The target is a WYL domain-containing protein from Gammaproteobacteria.

Target sequence: MGYMSLSSPDEESRIIASHTLVCTPLRWHVRAYCEKNRAFRDFVLSRFRRINGLEGDADFTKADDKRWNNKIDIVLVPDSRLTDYQKAIIAYDYNMQEGKRVFSVRSALVPYAVQALNLDLTKIEARPQAQQLMVANLDEVRCHAF

Starting binder sequence: GPYSFKSEKERNEIIEKLAKIIAKREGWKNVKVIIKPNRVLVENSKGEIAAQSAFAPPQKDGSFIKELVDPKKSSFLQ

Predicted complex (target, then binder):
Amino acid sequence: MGYMSLSSPDEESRIIASHTLVCTPLRWHVRAYCEKNRAFRDFVLSRFRRINGLEGDADFTKADDKRWNNKIDIVLVPDSRLTDYQKAIIAYDYNMQEGKRVFSVRSALVPYAVQALNLDLTKIEARPQAQQLMVANLDEVRCHAF
Amino acid sequence: GPYSFKSEKERNEIIEKLAKIIAKREGWKNVKVIIKPNRVLVENSKGEIAAQSAFAPPQKDGSFIKELVDPKKSSFLQ
Repeated sequence: MGYMSLSSPDEESRIIASHTLVCTPLRWHVRAYCEKNRAFRDFVLSRFRRINGLEGDADFTKADDKRWNNKIDIVLVPDSRLTDYQKAIIAYDYNMQEGKRVFSVRSALVPYAVQALNLDLTKIEARPQAQQLMVANLDEVRCHAF
Repeated sequence: GPYSFKSEKERNEIIEKLAKIIAKREGWKNVKVIIKPNRVLVENSKGEIAAQSAFAPPQKDGSFIKELVDPKKSSFLQ
């Protein structure tokens, strides 16, 4: 684990115990235990300008990060309002098997996976052709996205 | 989406420093940090990959889910 201090001109310094660098389509984060918050959080690297290694042992490690160590499925299906022909096209475009595409994602990474898949978990488009996809296990995914 | 760092050099310096701090905490010495566009590898003195960054959602080769969010791959309903 990387015990360190992160700081920037615009934000309060943080004492964190980093365990994983994460690359998402939009930006780099570090997943770490935050001493101030007493919780694991994601820290956007572009917001920090100074990183100082610190001596000492962190209270918590990567193994203690429950959201990092739990995976859930994101189950995508064609919008139920589409015709069977349109659903077949969507299934082909998204390389579905048995009418679905399944992504196994760490709970901690669900928000970024939702962004990468261009999903809106709060609103369904009025036109099924604009919607195209639905999340078959929406309630489960929501619990991990927020 | 674009990175919000002011330069690629600034990004890589921060990533390298962070990767080395984590590696030192894990007891690895004399590591080489290899920065690629979408991942970071930490190589030990024997040339073995000791660690790498994670990607979201997970892909075997570290690629993004570009195929699913690329409109050109779903052209029929555009």

Every structure and every shift in binding described here is a computer prediction, not a measurement.

## Mutant 1

Is predicted binding lost when the starting binder receives I21L and F55Y?

Result: No, it is preserved, and the starting design remains the current lead. In the binder's first helix, L21 keeps isoleucine's contact with target M4 and also reaches G53. On the fourth strand, Y55 rests against target C23 as phenylalanine does. Both changes keep a similar size and nonpolar surface, which probably explains the tolerance.

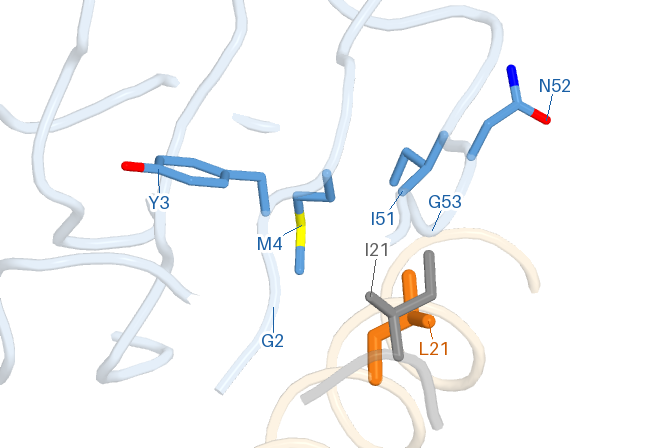
I21L near target M4, I51 and G53, with the old side chain gray, the new one orange and target residues blue. Only one of the repeated predictions is pictured each time, with dashes for its possible hydrogen bonds; the discussion ignores those that don't recur across predictions.

## Mutant 2

What is the predicted effect of P2E and V40K on complex formation?

Result: It is strongly disfavored, and the pair is dropped. The mutant cannot be placed reliably on the target, so its contacts are unknown. In the current lead, loop residue P2 makes no lasting contact, while V40, on the second strand, lies against target W28. Putting a charged lysine in that nonpolar contact is the likelier cause, though the changes are not tested separately.

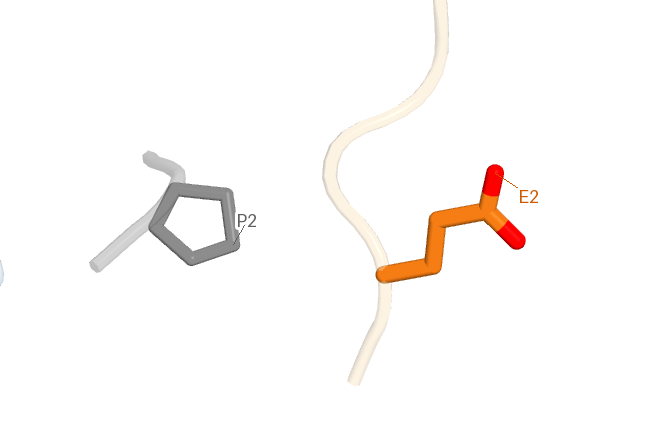
P2E, with the mutant overlaid on the earlier pose and no target residue close enough to draw.

## Mutant 3

True or false: the R39I, F55V mutant and the current lead are predicted to bind about equally?

Result: True, and neither change is kept. Strand position 39 only grazes target W28, whether it holds arginine or isoleucine. The smaller V55 gives up the ring's firm contact with target C23 and merely brushes C23 and L109. Apparently little depends on that ring.

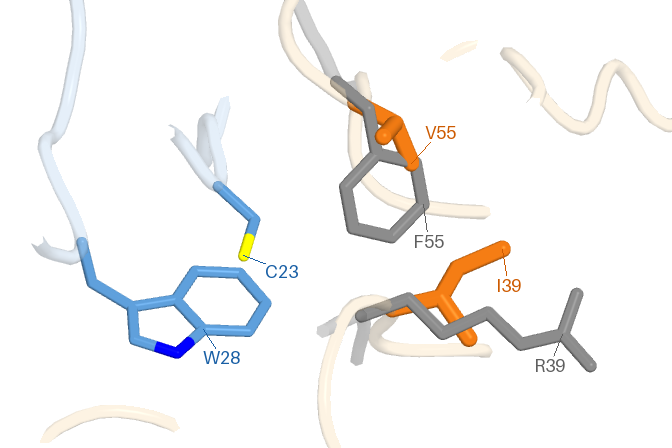
F55V and R39I with target C23 and W28.

## Mutant 4

Which way does predicted affinity move with S4I and K73R?

Result: It stays put, and so does the current lead. Both changes are in binder loops. I4 skims target S46 as serine does, and R73 loses lysine's faint contact with target D93. Elsewhere, binder Y3 meets target V44 while binder F55 leaves C23. These positions seem too peripheral to matter much.

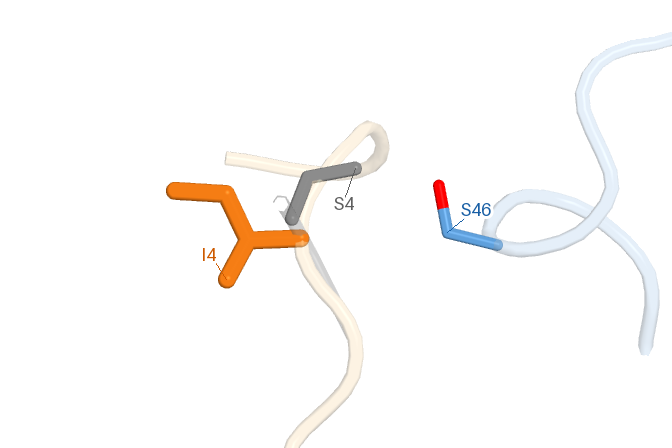
S4I beside target S46.

## Mutant 5

Should we worry about predicted binding with F5M and S75K?

Result: No, it improves, and this mutant becomes the current lead. M5 loses the contacts that phenylalanine makes with target L45 and S46, and loop position 75 stays clear of the target with either side chain.

The binder also shifts. Along its first helix, I14, I15 and I21 gain target F48, L45 and E55 respectively, while L18 loses L45 and R25 loses M1 and G2. The new seating may account for the gain, but neither change can be credited alone.

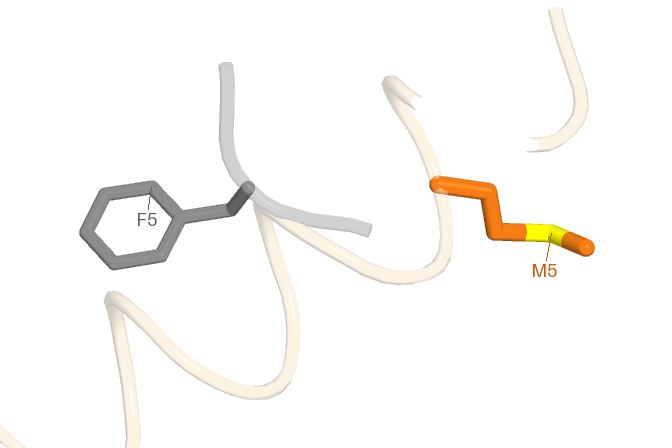
F5M, with the old binder overlaid on the new pose and no target residue close enough to draw.

## Mutant 6

Do L18F and E67D cost any predicted binding?

Result: No, it holds about level, and the pair is not kept. On the first helix, L18 contacts target L21, V30 and I51. The larger F18 keeps these and adds M1, I16, S18, L45 and F48. Loop position 67 stays out of contact. Meanwhile, binder I14 loses target F48 and binder P58 loses L117. The ring fits this largely nonpolar patch, but losses elsewhere may offset its reach.

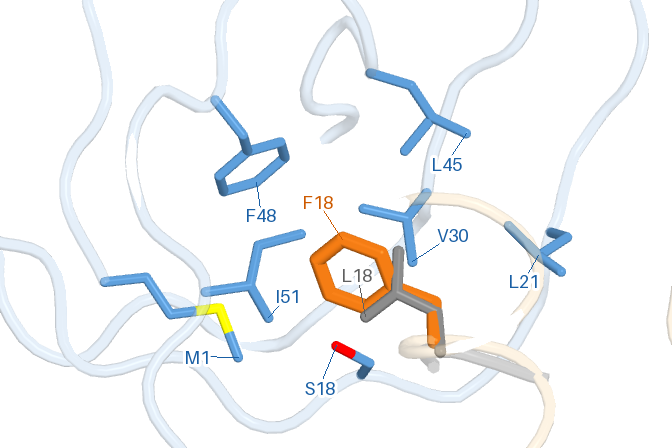
L18F among target M1, S18, L21, V30, L45, F48 and I51.

## Mutant 7

How are K24Y and R39K predicted to affect complex formation?

Result: They leave it about the same, and the current lead stands. Helix position 24 does not engage the target as lysine or tyrosine, and K39 grazes target W28 much as arginine does. Among other small rearrangements, binder R25 loses a salt bridge to target E55, which suggests that this charge pair is dispensable.

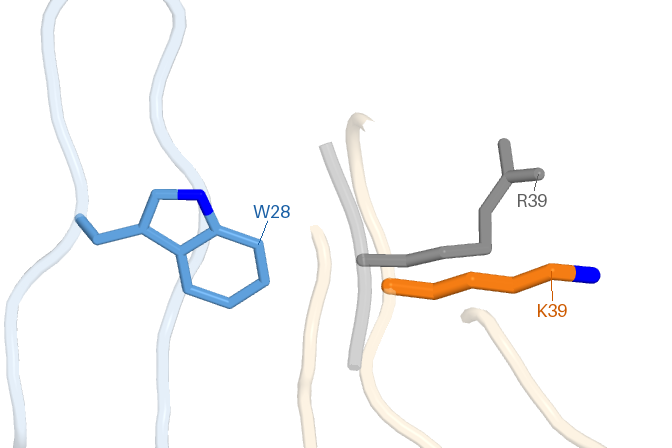
R39K beside target W28.

## Mutant 8

True or false: predicted binding is about the same with Q52H and A54K as in the current lead?

Result: False; the mutant is predicted to bind worse and is discarded. On the fourth strand, A54 forms backbone hydrogen bonds with target L21 and C23, and nestles against W68. K54 loses these and only brushes C23. H52, in the preceding loop, makes firmer contact with target L21 than glutamine does, including a hydrogen bond to its backbone.

The binder shifts so that its S53 and F55 take over the backbone pairing, and S53 loses its packing against target L21 and W28. A long, charged lysine probably fits poorly in alanine's place and pushes the strand out of register, although H52 may contribute.

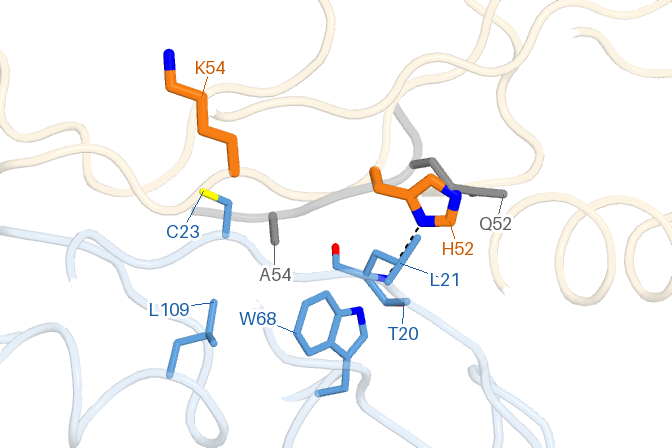
A54K and Q52H with target T20, L21, C23, W68 and L109.

## Mutant 9

In which direction do M5F, L18F and I65D move predicted affinity?

Result: Upward, and the new current lead carries all three. The restored F5 again meets target L45 and S46, and nearby binder Y3 gains a backbone hydrogen bond to S46. F18 adds target L45 to leucine's contacts, while binder I14 and I15 lose F48 and L45. Loop residue D65, like isoleucine, makes no lasting contact here.

L18F brings no gain in mutant 6, and mutant 5 improves while losing F5, so the benefit may depend on the combination.

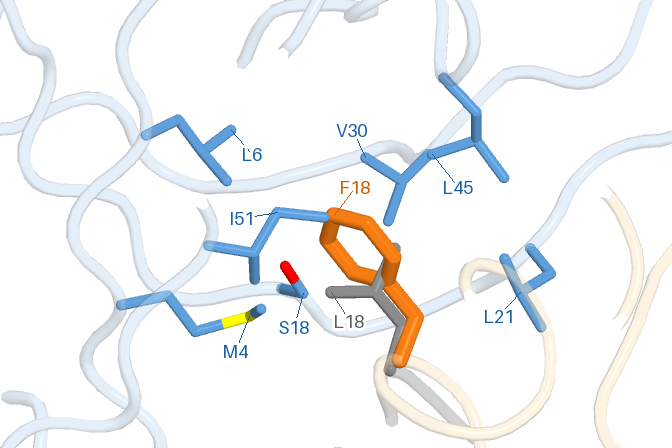
L18F among target M4, L6, S18, L21, V30, L45 and I51.

## Mutant 10

Is there reason for concern about predicted binding with I15F and A19I?

Result: Yes, it worsens sharply, and both changes are rejected. No dependable structure of the complex emerges. In the current lead, I15 sits against target W28, and A19, a helical turn away, just reaches target L21. Enlarging both probably crowds the face of the helix that must lie on the target.

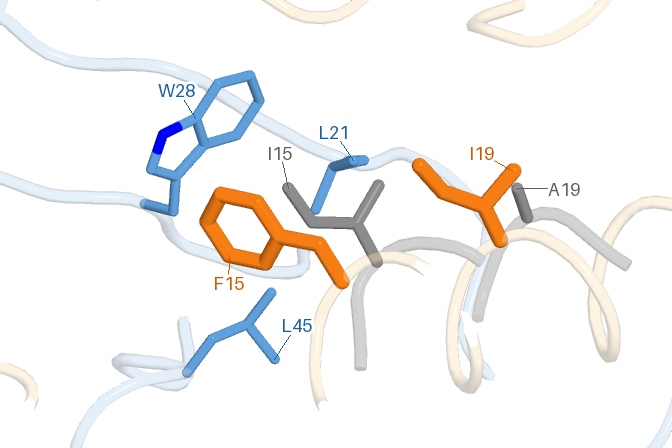
I15F and A19I with target L21, W28 and L45.

## Mutant 11

Is predicted binding lost with I15L and Q52V?

Result: No, it is gained, and this mutant takes over as the current lead. L15 keeps target W28 and adds L21 and L45, with a different shape but no extra bulk. Where glutamine only skims target T20 and L21, V52 forms a backbone hydrogen bond with L21. Valine favors extended conformations, so it may help lengthen the strand pairing. Binder F76 also gains a backbone hydrogen bond to target K62.

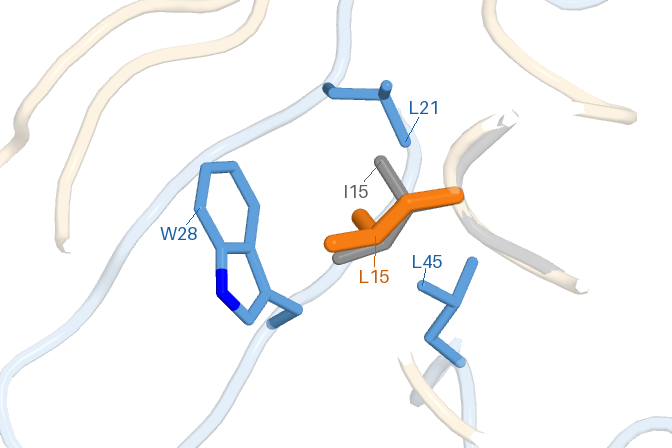
I15L with target L21, W28 and L45.

## Mutant 12

What do you predict for complex formation with A19I, P57N and K75F?

Result: It is predicted to be strongly disfavored, so none is kept. Loop residue P57 lies against target P25 and A116, and the polar, more flexible N57 loses both. I19 presses more fully on target L21 than alanine does, but binder V40 loses its own contact with L21. Position 75 remains out of contact.

Losing the proline is a plausible cause. So is crowding by I19, which also appears in the large drop of mutant 10.

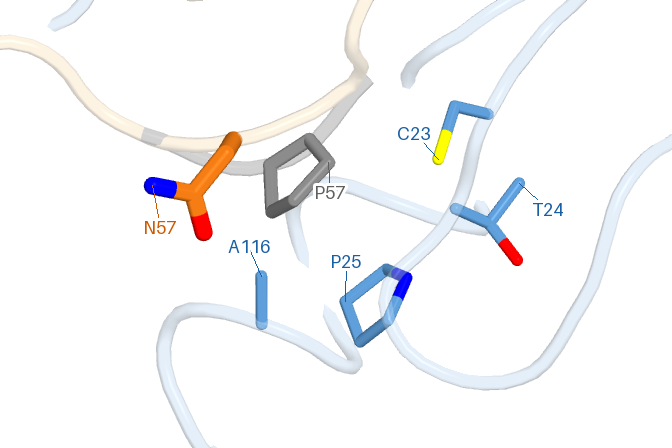
P57N near target C23, T24, P25 and A116.

## Mutant 13

True or false: with L15I and F55V, predicted binding roughly matches the current lead?

Result: True, and the current lead is retained. Back to isoleucine, helix position 15 keeps target W28 but loses L21 and L45. V55 again only brushes target C23 and L109. Since undoing I15L costs little here, Q52V may be the more useful change in mutant 11, though it is never tested alone.

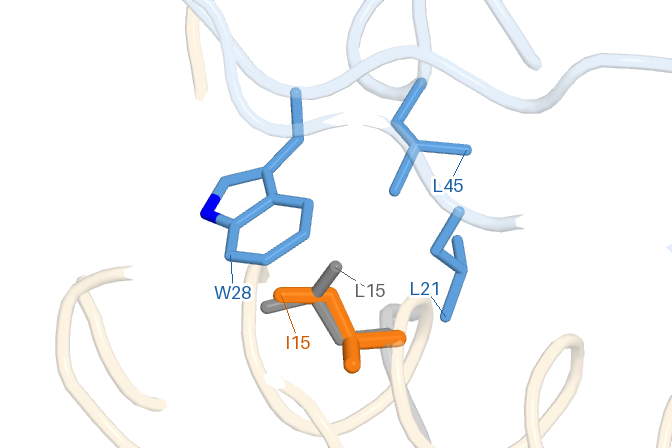
L15I with target L21, W28 and L45.

## Mutant 14

Where does predicted affinity go with F5W and I22P?

Result: Downward, and the pair is set aside. W5 loses phenylalanine's contacts with target L45 and S46. On the first helix, I22 covers target S18, H19 and T20, whereas P22 only grazes H19. Binder R25 also loses target A17 and its hydrogen bond to the backbone of F60.

Proline lacks the backbone NH that a helix needs and may distort it. It is the stronger suspect, since mutant 5 loses the same position 5 contacts and still improves.

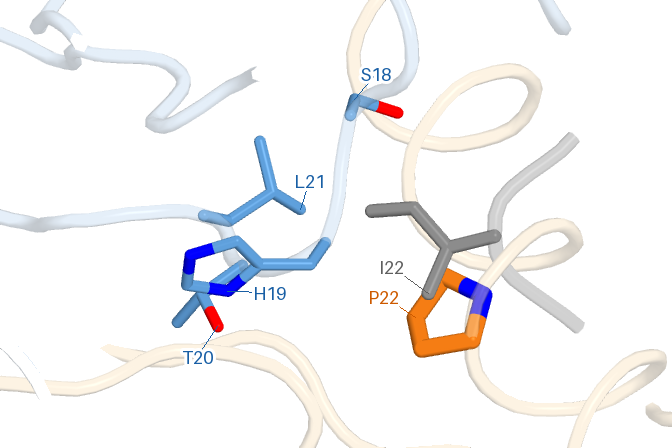
I22P with target S18, H19, T20 and L21.

## Mutant 15

Should P2V and N38R make us worry about predicted binding?

Result: No, they seem to leave it alone, and neither is carried forward. V2 keeps proline's hydrogen bond to target R49, which uses the binder's backbone and so needs no particular side chain. In another loop, R38 leans on target C23, where asparagine only skims C23 and W28, but this brings no clear gain.

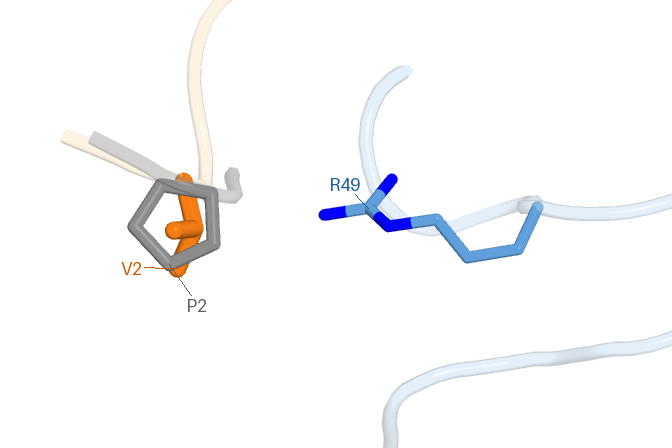
P2V beside target R49.

## Mutant 16

Does predicted binding suffer with I14V and F64V?

Result: No, it improves, and both changes are kept. On the first helix, V14 retains isoleucine's contacts with target L45 and I51. In a loop, V64 keeps target V105 but gives up phenylalanine's contacts with F103 and A113, and binder P58 now reaches A113. Smaller side chains may let the loop settle closer, though the contacts do not show which change helps.

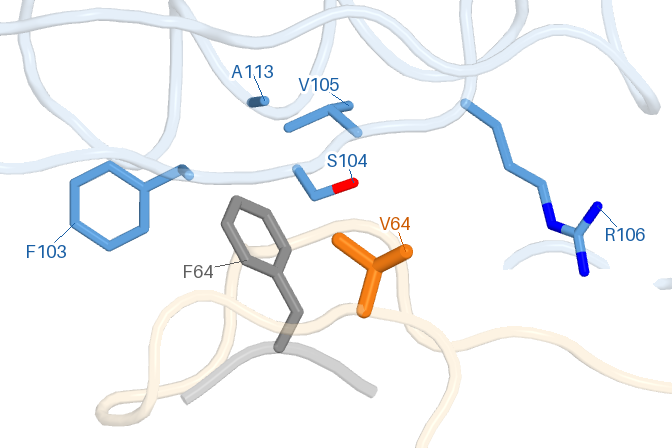
F64V with target F103, S104, V105, R106 and A113.

## The final design

Mutant 16 is the best design overall and is predicted to bind far better than the start, with a confidently modelled interface. It carries I14V, I15L, L18F, Q52V, F64V, I65D and S75K.

Final binder sequence: GPYSFKSEKERNEVLEKFAKIIAKREGWKNVKVIIKPNRVLVENSKGEIAAVSAFAPPQKDGSVDKELVDPKKSKFLQ

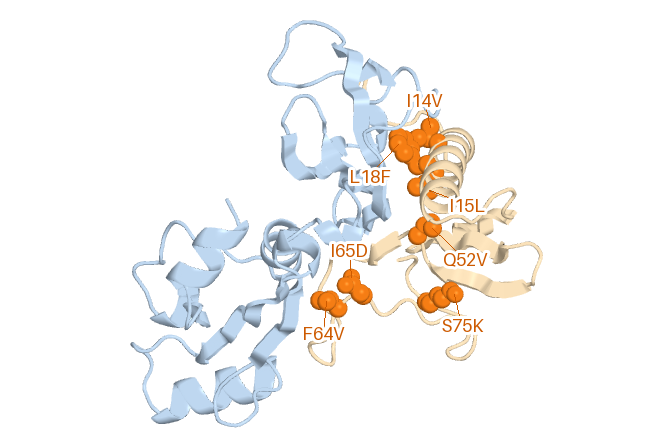
The whole final complex, with the target pale blue, the binder pale orange and side chains that differ from the start as orange spheres.

## What this target wants

The predictions favor nonpolar side chains over target L21, W28, V30, L45, F48 and I51. The binder supplies valine at 14, leucine or isoleucine at 15, phenylalanine or leucine at 18 and valine at 40, with I22 covering target S18 to T20.

They also favor backbone pairing with target L21 and C23 through binder V52, a small A54 and A56. Beyond that strand, binder P57 meets target P25 and A116, P58 meets F103, A113 and L117, and a compact V64 rests on V105. In the final model, binder D65 forms a salt bridge with target R106.

Binder positions 4, 21, 24, 38, 39, 55, 67 and 73 tolerate the substitutions tried. The changes to avoid, each seen only alongside others, are lysine at 40 or 54, extra bulk at 15 or 19, proline at 22 and loss of the proline at 57.